# Design review: a minibinder for elongation factor P

Target, elongation factor P from Candidatus Roizmanbacteria (possibly only part of the protein): MTTDAGSLKKGDFIKVNDEIFQVQKFEHNFHGRGSATCRLKTKNIRSGNALEMSFRTADGVEILDVDTIKMQYLYRDPNYVYLMDNQTFEQHQVDIKLIGTIAEYLKEGDTILVLMYEGKALSIRPPQSVSLKVTEAEHAVKGDTATAAKKTVLLETGTKASVPLFIKSGDVIVINPETGEYVERINK

Starting design, a 68-residue minibinder: GRRRRNLSAEEKEALYEEIDRYRRLLVIIMKKLIRVRENGGSEREEQTLESKFRDYMEIKEELEEMLQ

Co-folded model of the target and the binder:
Amino acid sequence: MTTDAGSLKKGDFIKVNDEIFQVQKFEHNFHGRGSATCRLKTKNIRSGNALEMSFRTADGVEILDVDTIKMQYLYRDPNYVYLMDNQTFEQHQVDIKLIGTIAEYLKEGDTILVLMYEGKALSIRPPQSVSLKVTEAEHAVKGDTATAAKKTVLLETGTKASVPLFIKSGDVIVINPETGEYVERINK
Amino acid sequence: GRRRRNLSAEEKEALYEEIDRYRRLLVIIMKKLIRVRENGGSEREEQTLESKFRDYMEIKEELEEMLQ
Repeated sequence: MTTDAGSLKKGDFIKVNDEIFQVQKFEHNFHGRGSATCRLKTKNIRSGNALEMSFRTADGVEILDVDTIKMQYLYRDPNYVYLMDNQTFEQHQVDIKLIGTIAEYLKEGDTILVLMYEGKALSIRPPQSVSLKVTEAEHAVKGDTATAAKKTVLLETGTKASVPLFIKSGDVIVINPETGEYVERINK
Repeated sequence: GRRRRNLSAEEKEALYEEIDRYRRLLVIIMKKLIRVRENGGSEREEQTLESKFRDYMEIKEELEEMLQ
């Protein structure tokens, strides 16, 4: 599918010379003759390399028609996350680099959105929040500053989180999986 | 959209517990589906498990919407 370069936005996937890039940043330049150029900062999804591109605003650019698919998290290993498509029940193996740190907060059976193109995962969309049980919480320890009244706890997923000192073992907390930040305790 | 009623802490806790219960049931169904497909199980068994999965997923999604 082809679109005008001027209509591209952050997050769009484009294909240039048989390589797929994700738009990271978009700048619009006007030079006063009724025409304009666009400067794109992109990332090659295969190599991870940054590439800066320029187009005239009206230039045709191949944009990828990406499907958003709900999948269930199954498990992971050091290299991959294993998911099941909620509609087809087919298993998918996704490179853990594509998921990033979000994988640290997923439980078996959690739903994740996967952006798919031609049978390949291009990106994922994290849930806004996840709830996780605290398995180990040390007693509160006075830090170097009173404003840093936080401690590290172990979650049921095996990862750690920085939380307020009042959090105890057995508590269930809400975390933003994109940032790893504590949001709230579910009152128990 | 209209503002929805704020849930109490007890209501949120109950919702999270029920959502987690359905998540666990879905995991059981997912594992059975994988085994049935790997062992060449019947189409009827596969279709039954798929139907249960969709039913439980819809319930879980409805509960999750109540938290938003």

The site is a surface of strands and loops that the binder meets with two helices. At one end, binder M30, L33 and F53 gather around the target's Q72, L74, M84 and F89. In the middle, binder D20, R23, V27 and K31 face the target's K107–G109 stretch. At the other end, binder Y16 lies against the target's S131, V174 and I186. Salt bridges also join binder K12 to target E184 and binder E61 to target K70.

Every structure and outcome here is computed, and nothing has been measured. Each variant carries one or two replacements in the binder and is compared with the baseline, the best design up to that point.

## 1. I34N

I34N is predicted to weaken the interaction with the target sharply. In the starting design, I34 on helix 1 rests against the target's Q91. With asparagine there, the binder has no reliable pose, so no new contacts can be described. A small polar side chain probably offers too little nonpolar surface for this spot, even though its neighbor is a glutamine. The starting design remains the baseline.

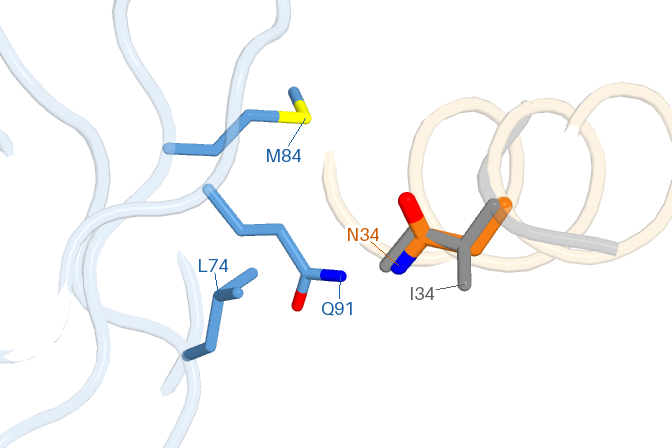
I34N beside target L74, M84 and Q91, with the old side chain in gray, the new one in orange and target residues in blue. Throughout, dashed lines are the polar contacts of just the one model drawn; only those that persist from model to model count as bonds in the text.

## 2. L33S

The L33S variant is modelled as a far worse binder than the baseline. L33, also on helix 1, lies against the ring of the target's F89, and the serine variant finds no convincing placement. Leucine can cover an aromatic face, whereas serine is short and polar, so lost hydrophobic packing is the likely cause. L33 stays.

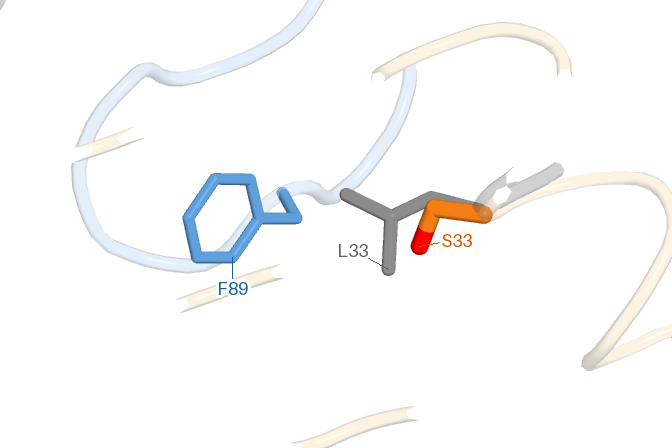
L33S next to target F89.

## 3. V27Y

With V27Y, predicted affinity falls steeply. V27 sits midway along helix 1 and leans on the target's E108. Once it is tyrosine, the position of the binder becomes uncertain. The ring may simply be too large for a place where the helix runs close to the target. Valine is retained.

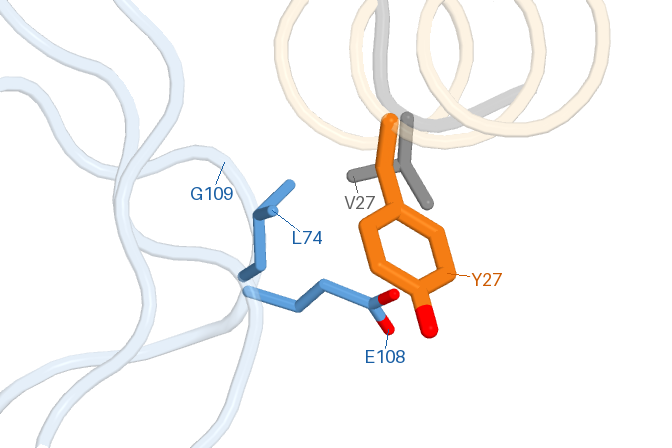
V27Y with target L74, E108 and G109.

## 4. R4Y

R4Y strengthens the computed interaction. Position 4 is in the binder's N-terminal loop, and neither arginine nor tyrosine makes a lasting contact with the target. Elsewhere, the salt bridge from binder D20 to target K107 disappears, so the contacts do not account for the gain. Removing a charge from a run of arginines could matter, but that is conjecture. R4Y enters the baseline.

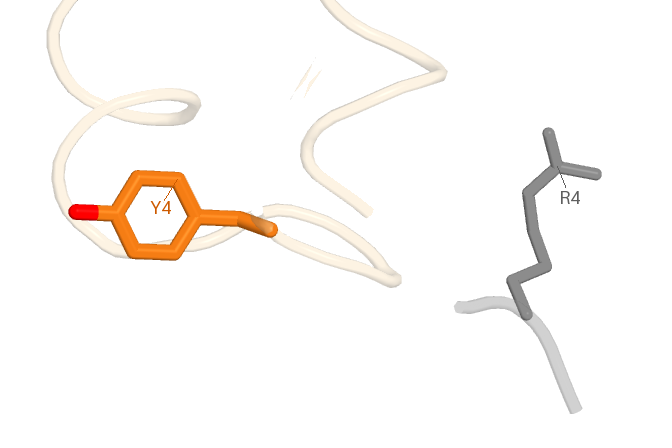
R4Y, with no target residue close enough to be drawn.

## 5. E13M

The E13M variant is expected to bind much less well than the baseline. E13, early in helix 1, lies against the target's I186 and N187. Methionine might seem a good partner for isoleucine, yet the variant has no dependable pose. Glutamate may suit this polar edge of the site better, although it forms no salt bridge that would make the reason clear. E13 is kept.

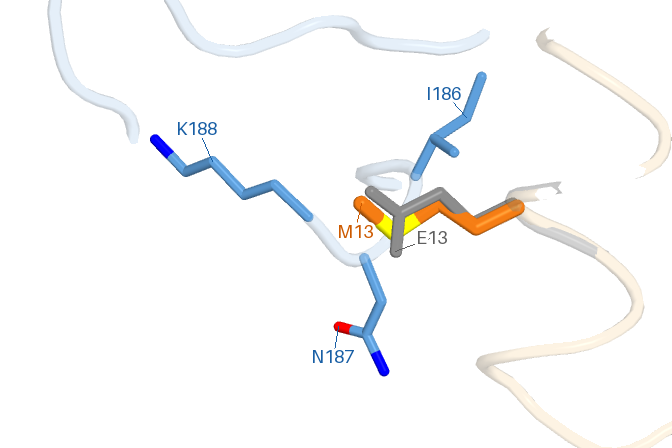
E13M near target I186, N187 and K188.

## 6. I34Y

With I34Y, predicted affinity climbs a long way. Isoleucine packs against the target's Q91, while the tyrosine only grazes it in this variant. Farther back along helix 1, binder D20 regains its salt bridge with target K107.

The light local contact does not explain so large a gain. Taken with I34N, the result suggests that position 34 benefits from a bulky side chain with ample nonpolar surface, which may help seat the helix. The baseline now carries R4Y and I34Y.

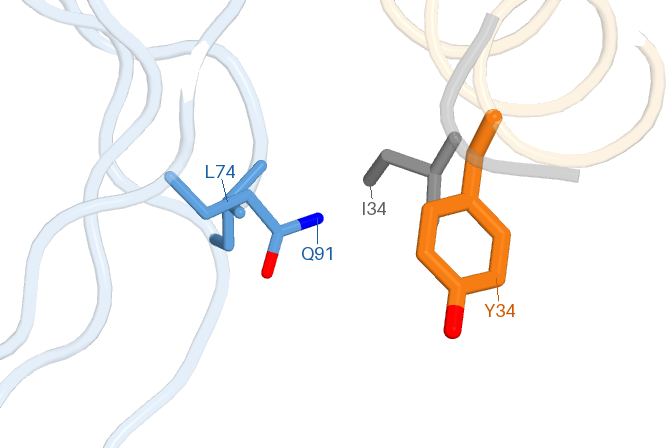
I34Y beside target L74 and Q91.

## 7. F53K and K60P

Together, F53K and K60P greatly weaken the predicted interaction. Both are on helix 2, where F53 nestles among the target's Q72, M84, N86 and F89, and K60 just brushes its G109 and T111. The variant cannot be placed with confidence.

Lysine puts a charge where an aromatic ring was packed, and proline disrupts the backbone hydrogen bonding of a helix. Either could be enough, and their effects cannot be separated here. Neither is adopted.

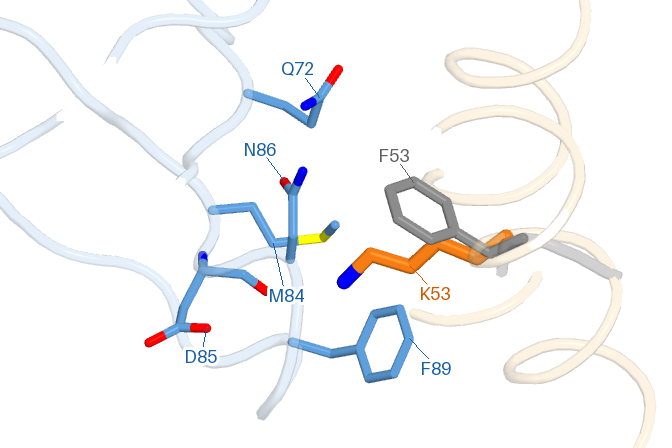
F53K among target Q72, M84, D85, N86 and F89.

## 8. A9G and Y16W

The variant with A9G and Y16W is computed to be a better binder than the baseline. On helix 1, A9 makes only glancing contact with the target's N187, and glycine makes none that persists. Y16 rests on the target's V174 and I186, and tryptophan keeps these partners while extending over S129, V130 and S131. Binder Y4 also now packs against target E184 and forms a hydrogen bond with it.

The broader indole ring is a plausible source of the gain, but glycine could also help the N-terminal loop settle. The credit belongs to the pair, and both join the baseline.

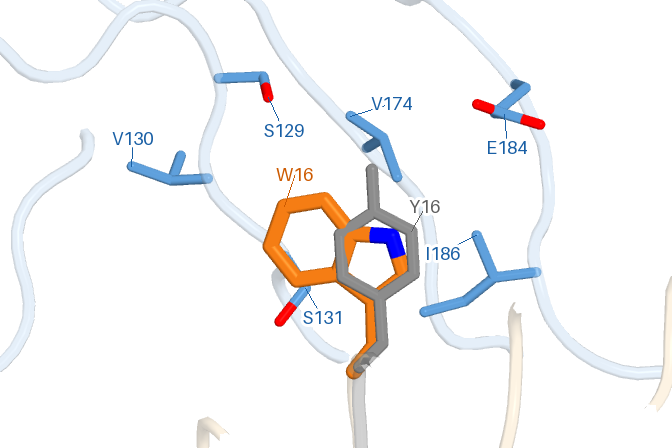
Y16W with target S129, V130, S131, V174, E184 and I186.

## 9. R37Q

With R37Q, expected affinity drops heavily. R37, late in helix 1, forms a hydrogen bond with the backbone of the target's F89. The glutamine variant has no well-defined pose. Glutamine can donate hydrogen bonds too, but it is shorter and neutral, so arginine's reach or charge appears to matter. R37 stays.

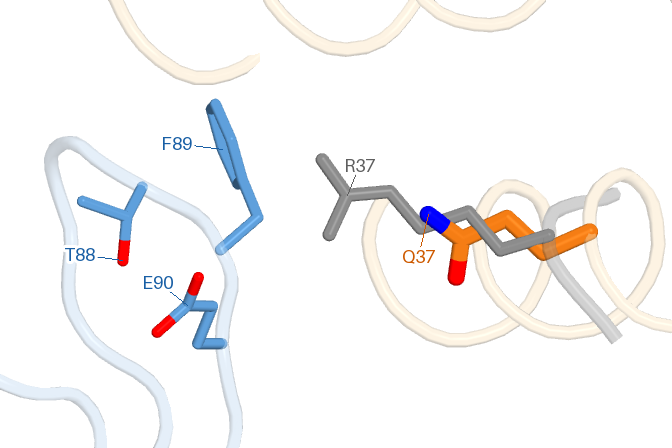
R37Q near target T88, F89 and E90.

## 10. R23Y

R23Y is predicted to weaken the interaction severely. R23 on helix 1 sits close to the like charge of the target's K107, which looks unfavorable. However, it also packs against K107 and G109 and forms a hydrogen bond with the backbone of target E108. With tyrosine, no trustworthy pose emerges. The flexible chain and its backbone bond seem to be worth more than any relief from repulsion, and R23 is retained.

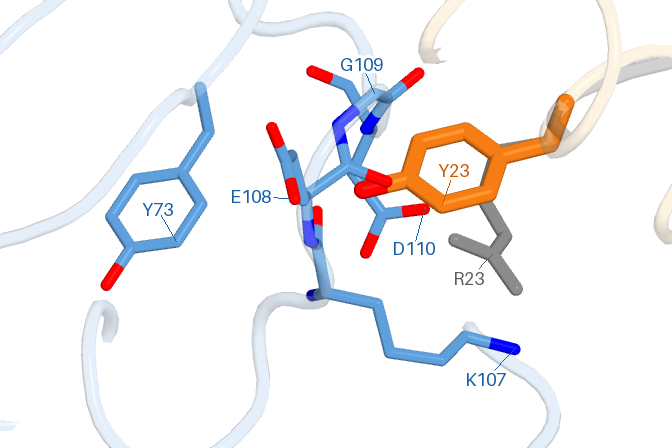
R23Y with target Y73, K107, E108, G109 and D110.

## 11. W16Y and M57L

The variant with W16Y and M57L is modelled as a much poorer binder than the baseline. W16 covers the target's S129–S131, V174 and I186, and M57 on helix 2 rests on the target's Q72. After both replacements, the pose is unresolved.

Tyrosine offers less surface than tryptophan, but earlier designs hold a pose with Y16. That casts some suspicion on the shorter, branched leucine, though M57L is not tested alone. The baseline is unchanged.

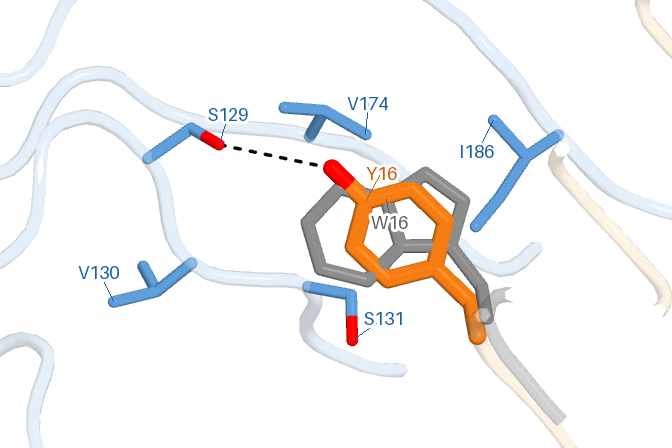
W16Y against target S129, V130, S131, V174 and I186.

## 12. D20Q and M30G

With D20Q and M30G, predicted affinity slips. Both are on helix 1. D20's salt bridge to the target's K107 becomes a faint contact from glutamine. M30 packs against the target's Q72, L74 and M84, whereas glycine merely skims M84 and F89.

The pose also shifts. Binder Y4 and K12 let go of target E184, and K12 moves onto I186. Binder W16 gains a hydrogen bond to target S131 and contact with K133.

Variant 4 improves while losing the D20 bridge, so the missing methionine is the likelier cause, although this pair cannot establish it. Both replacements are dropped.

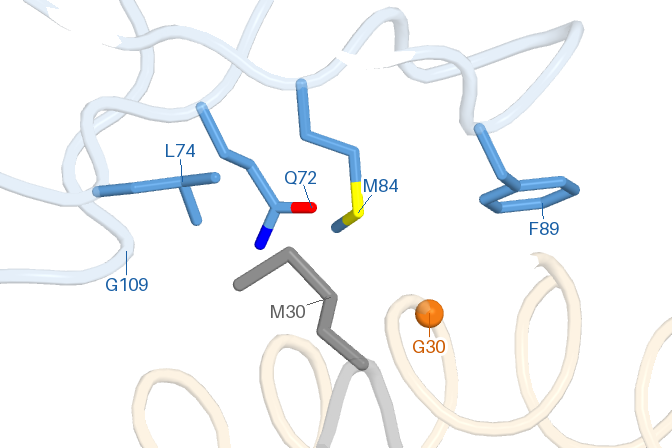
M30G with target Q72, L74, M84, F89 and G109.

## 13. E61Q

E61Q leaves the computed interaction about where it is. E61, late in helix 2, forms a salt bridge with the target's K70, while glutamine only lightly meets K70 and N86. The bridge apparently contributes little, as is common for ion pairs exposed to water. The baseline keeps E61.

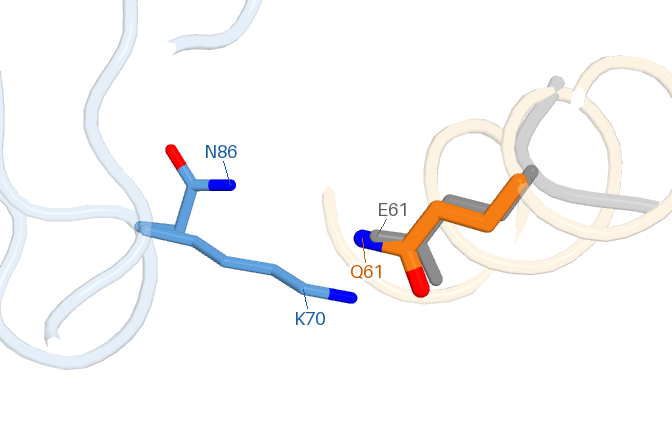
E61Q near target K70 and N86.

## 14. R37D

The R37D variant is predicted to bind far less well than the baseline. The hydrogen bond to the target's F89 backbone is gone, and aspartate makes no stable contact in its place. Binder Y4 and K12 also lose target E184. New contacts from binder W16 to target K133 and V172, and from binder R23 to target E108, do not compensate.

Aspartate is short, negative and unable to donate arginine's hydrogen bond. As with R37Q, the result points to a need for a long, positively charged donor, and R37 remains.

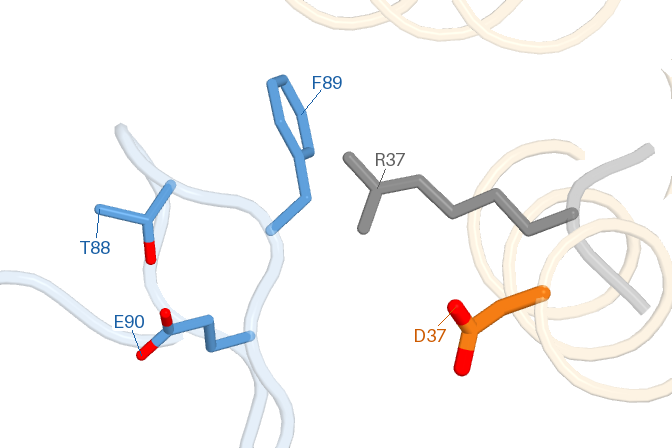
R37D near target T88, F89 and E90.

## 15. E61S

With E61S, modelled affinity is roughly preserved. The salt bridge to the target's K70 is lost, and serine has no consistent contact with the target. This supports the inference from E61Q that the bridge is dispensable. With no clear gain, the baseline stands.

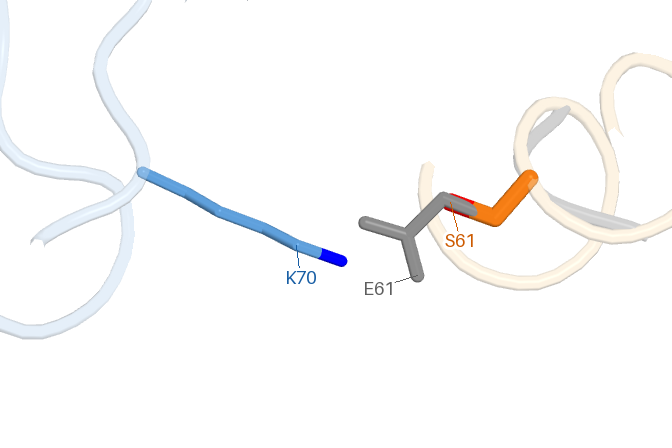
E61S beside target K70.

## 16. W16S and L33K

Together, W16S and L33K weaken the predicted interaction drastically. W16 spans the target patch around V174 and I186, and L33 covers the target's F89. The variant has no credible pose.

Serine removes the large ring at one end of helix 1, and lysine brings charge to a hydrophobic contact at the other. The loss fits variants 2 and 8, but it cannot be divided between the replacements. Neither is kept.

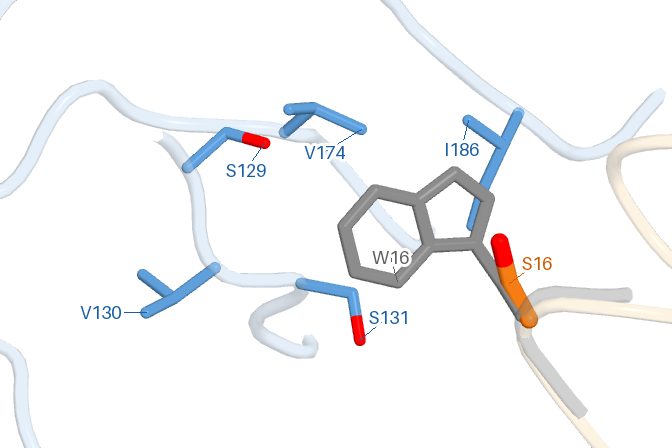
W16S with target S129, V130, S131, V174 and I186.

## 17. E61D

The E61D variant is expected to be a worse binder than the baseline. Aspartate keeps the salt bridge that glutamate makes with the target's K70, so the contacts leave the decline unexplained. Aspartate is a poorer helix former than glutamate or glutamine, and its shorter reach may constrain the pairing, but both ideas are tentative. E61 stays.

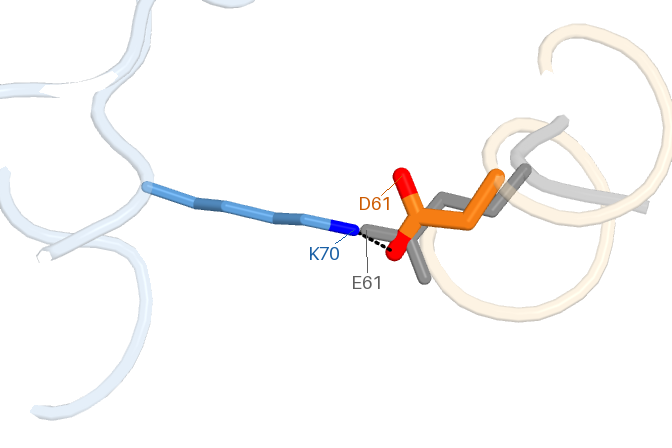
E61D beside target K70.

## The best design

The best design is variant 8, which carries R4Y, A9G, Y16W and I34Y. It is predicted to bind far better than the starting design, with a confidently modelled interface.

Final sequence: GRRYRNLSGEEKEALWEEIDRYRRLLVIIMKKLYRVRENGGSEREEQTLESKFRDYMEIKEELEEMLQ

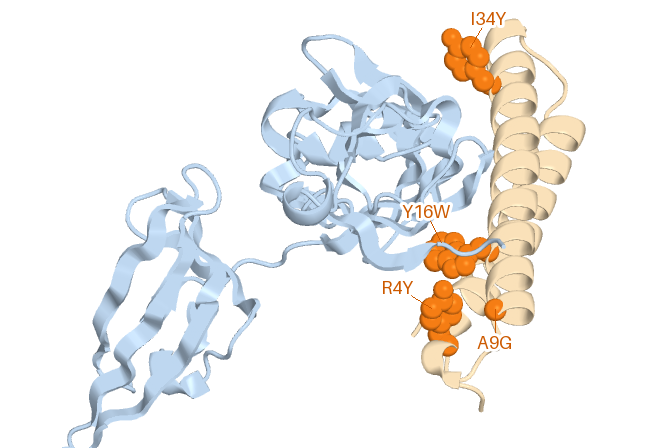
The whole final complex, with the target in pale blue, the binder in pale orange and the side chains that differ from the start as orange spheres.

## What this target wants from a binder

The predictions favor nonpolar packing at both ends of the site. Around the target's M84, F89 and Q91, they favor leucine at binder position 33 and tyrosine at 34, with M30, F53 and M57 worth keeping on the evidence of paired replacements. Over the target's V174 and I186, they favor tryptophan at 16, which improves the design in company with G9. Tyrosine at 4 also helps, though its gain comes before it contacts target E184.

Among the charged binder residues, the predictions favor arginine at 23 and 37, where it reaches the backbone of target E108 and F89, and glutamate over methionine at 13. The salt bridge to target K70 appears optional, since position 61 accepts glutamine or serine, though aspartate fares worse.

The predictions argue against small polar residues at 33 or 34, tyrosine at 23 or 27, and shorter neutral or acidic side chains at 37. Glycine at 30, lysine at 33 or 53, serine at 16 and proline at 60 are also best avoided, although each is seen only alongside another replacement.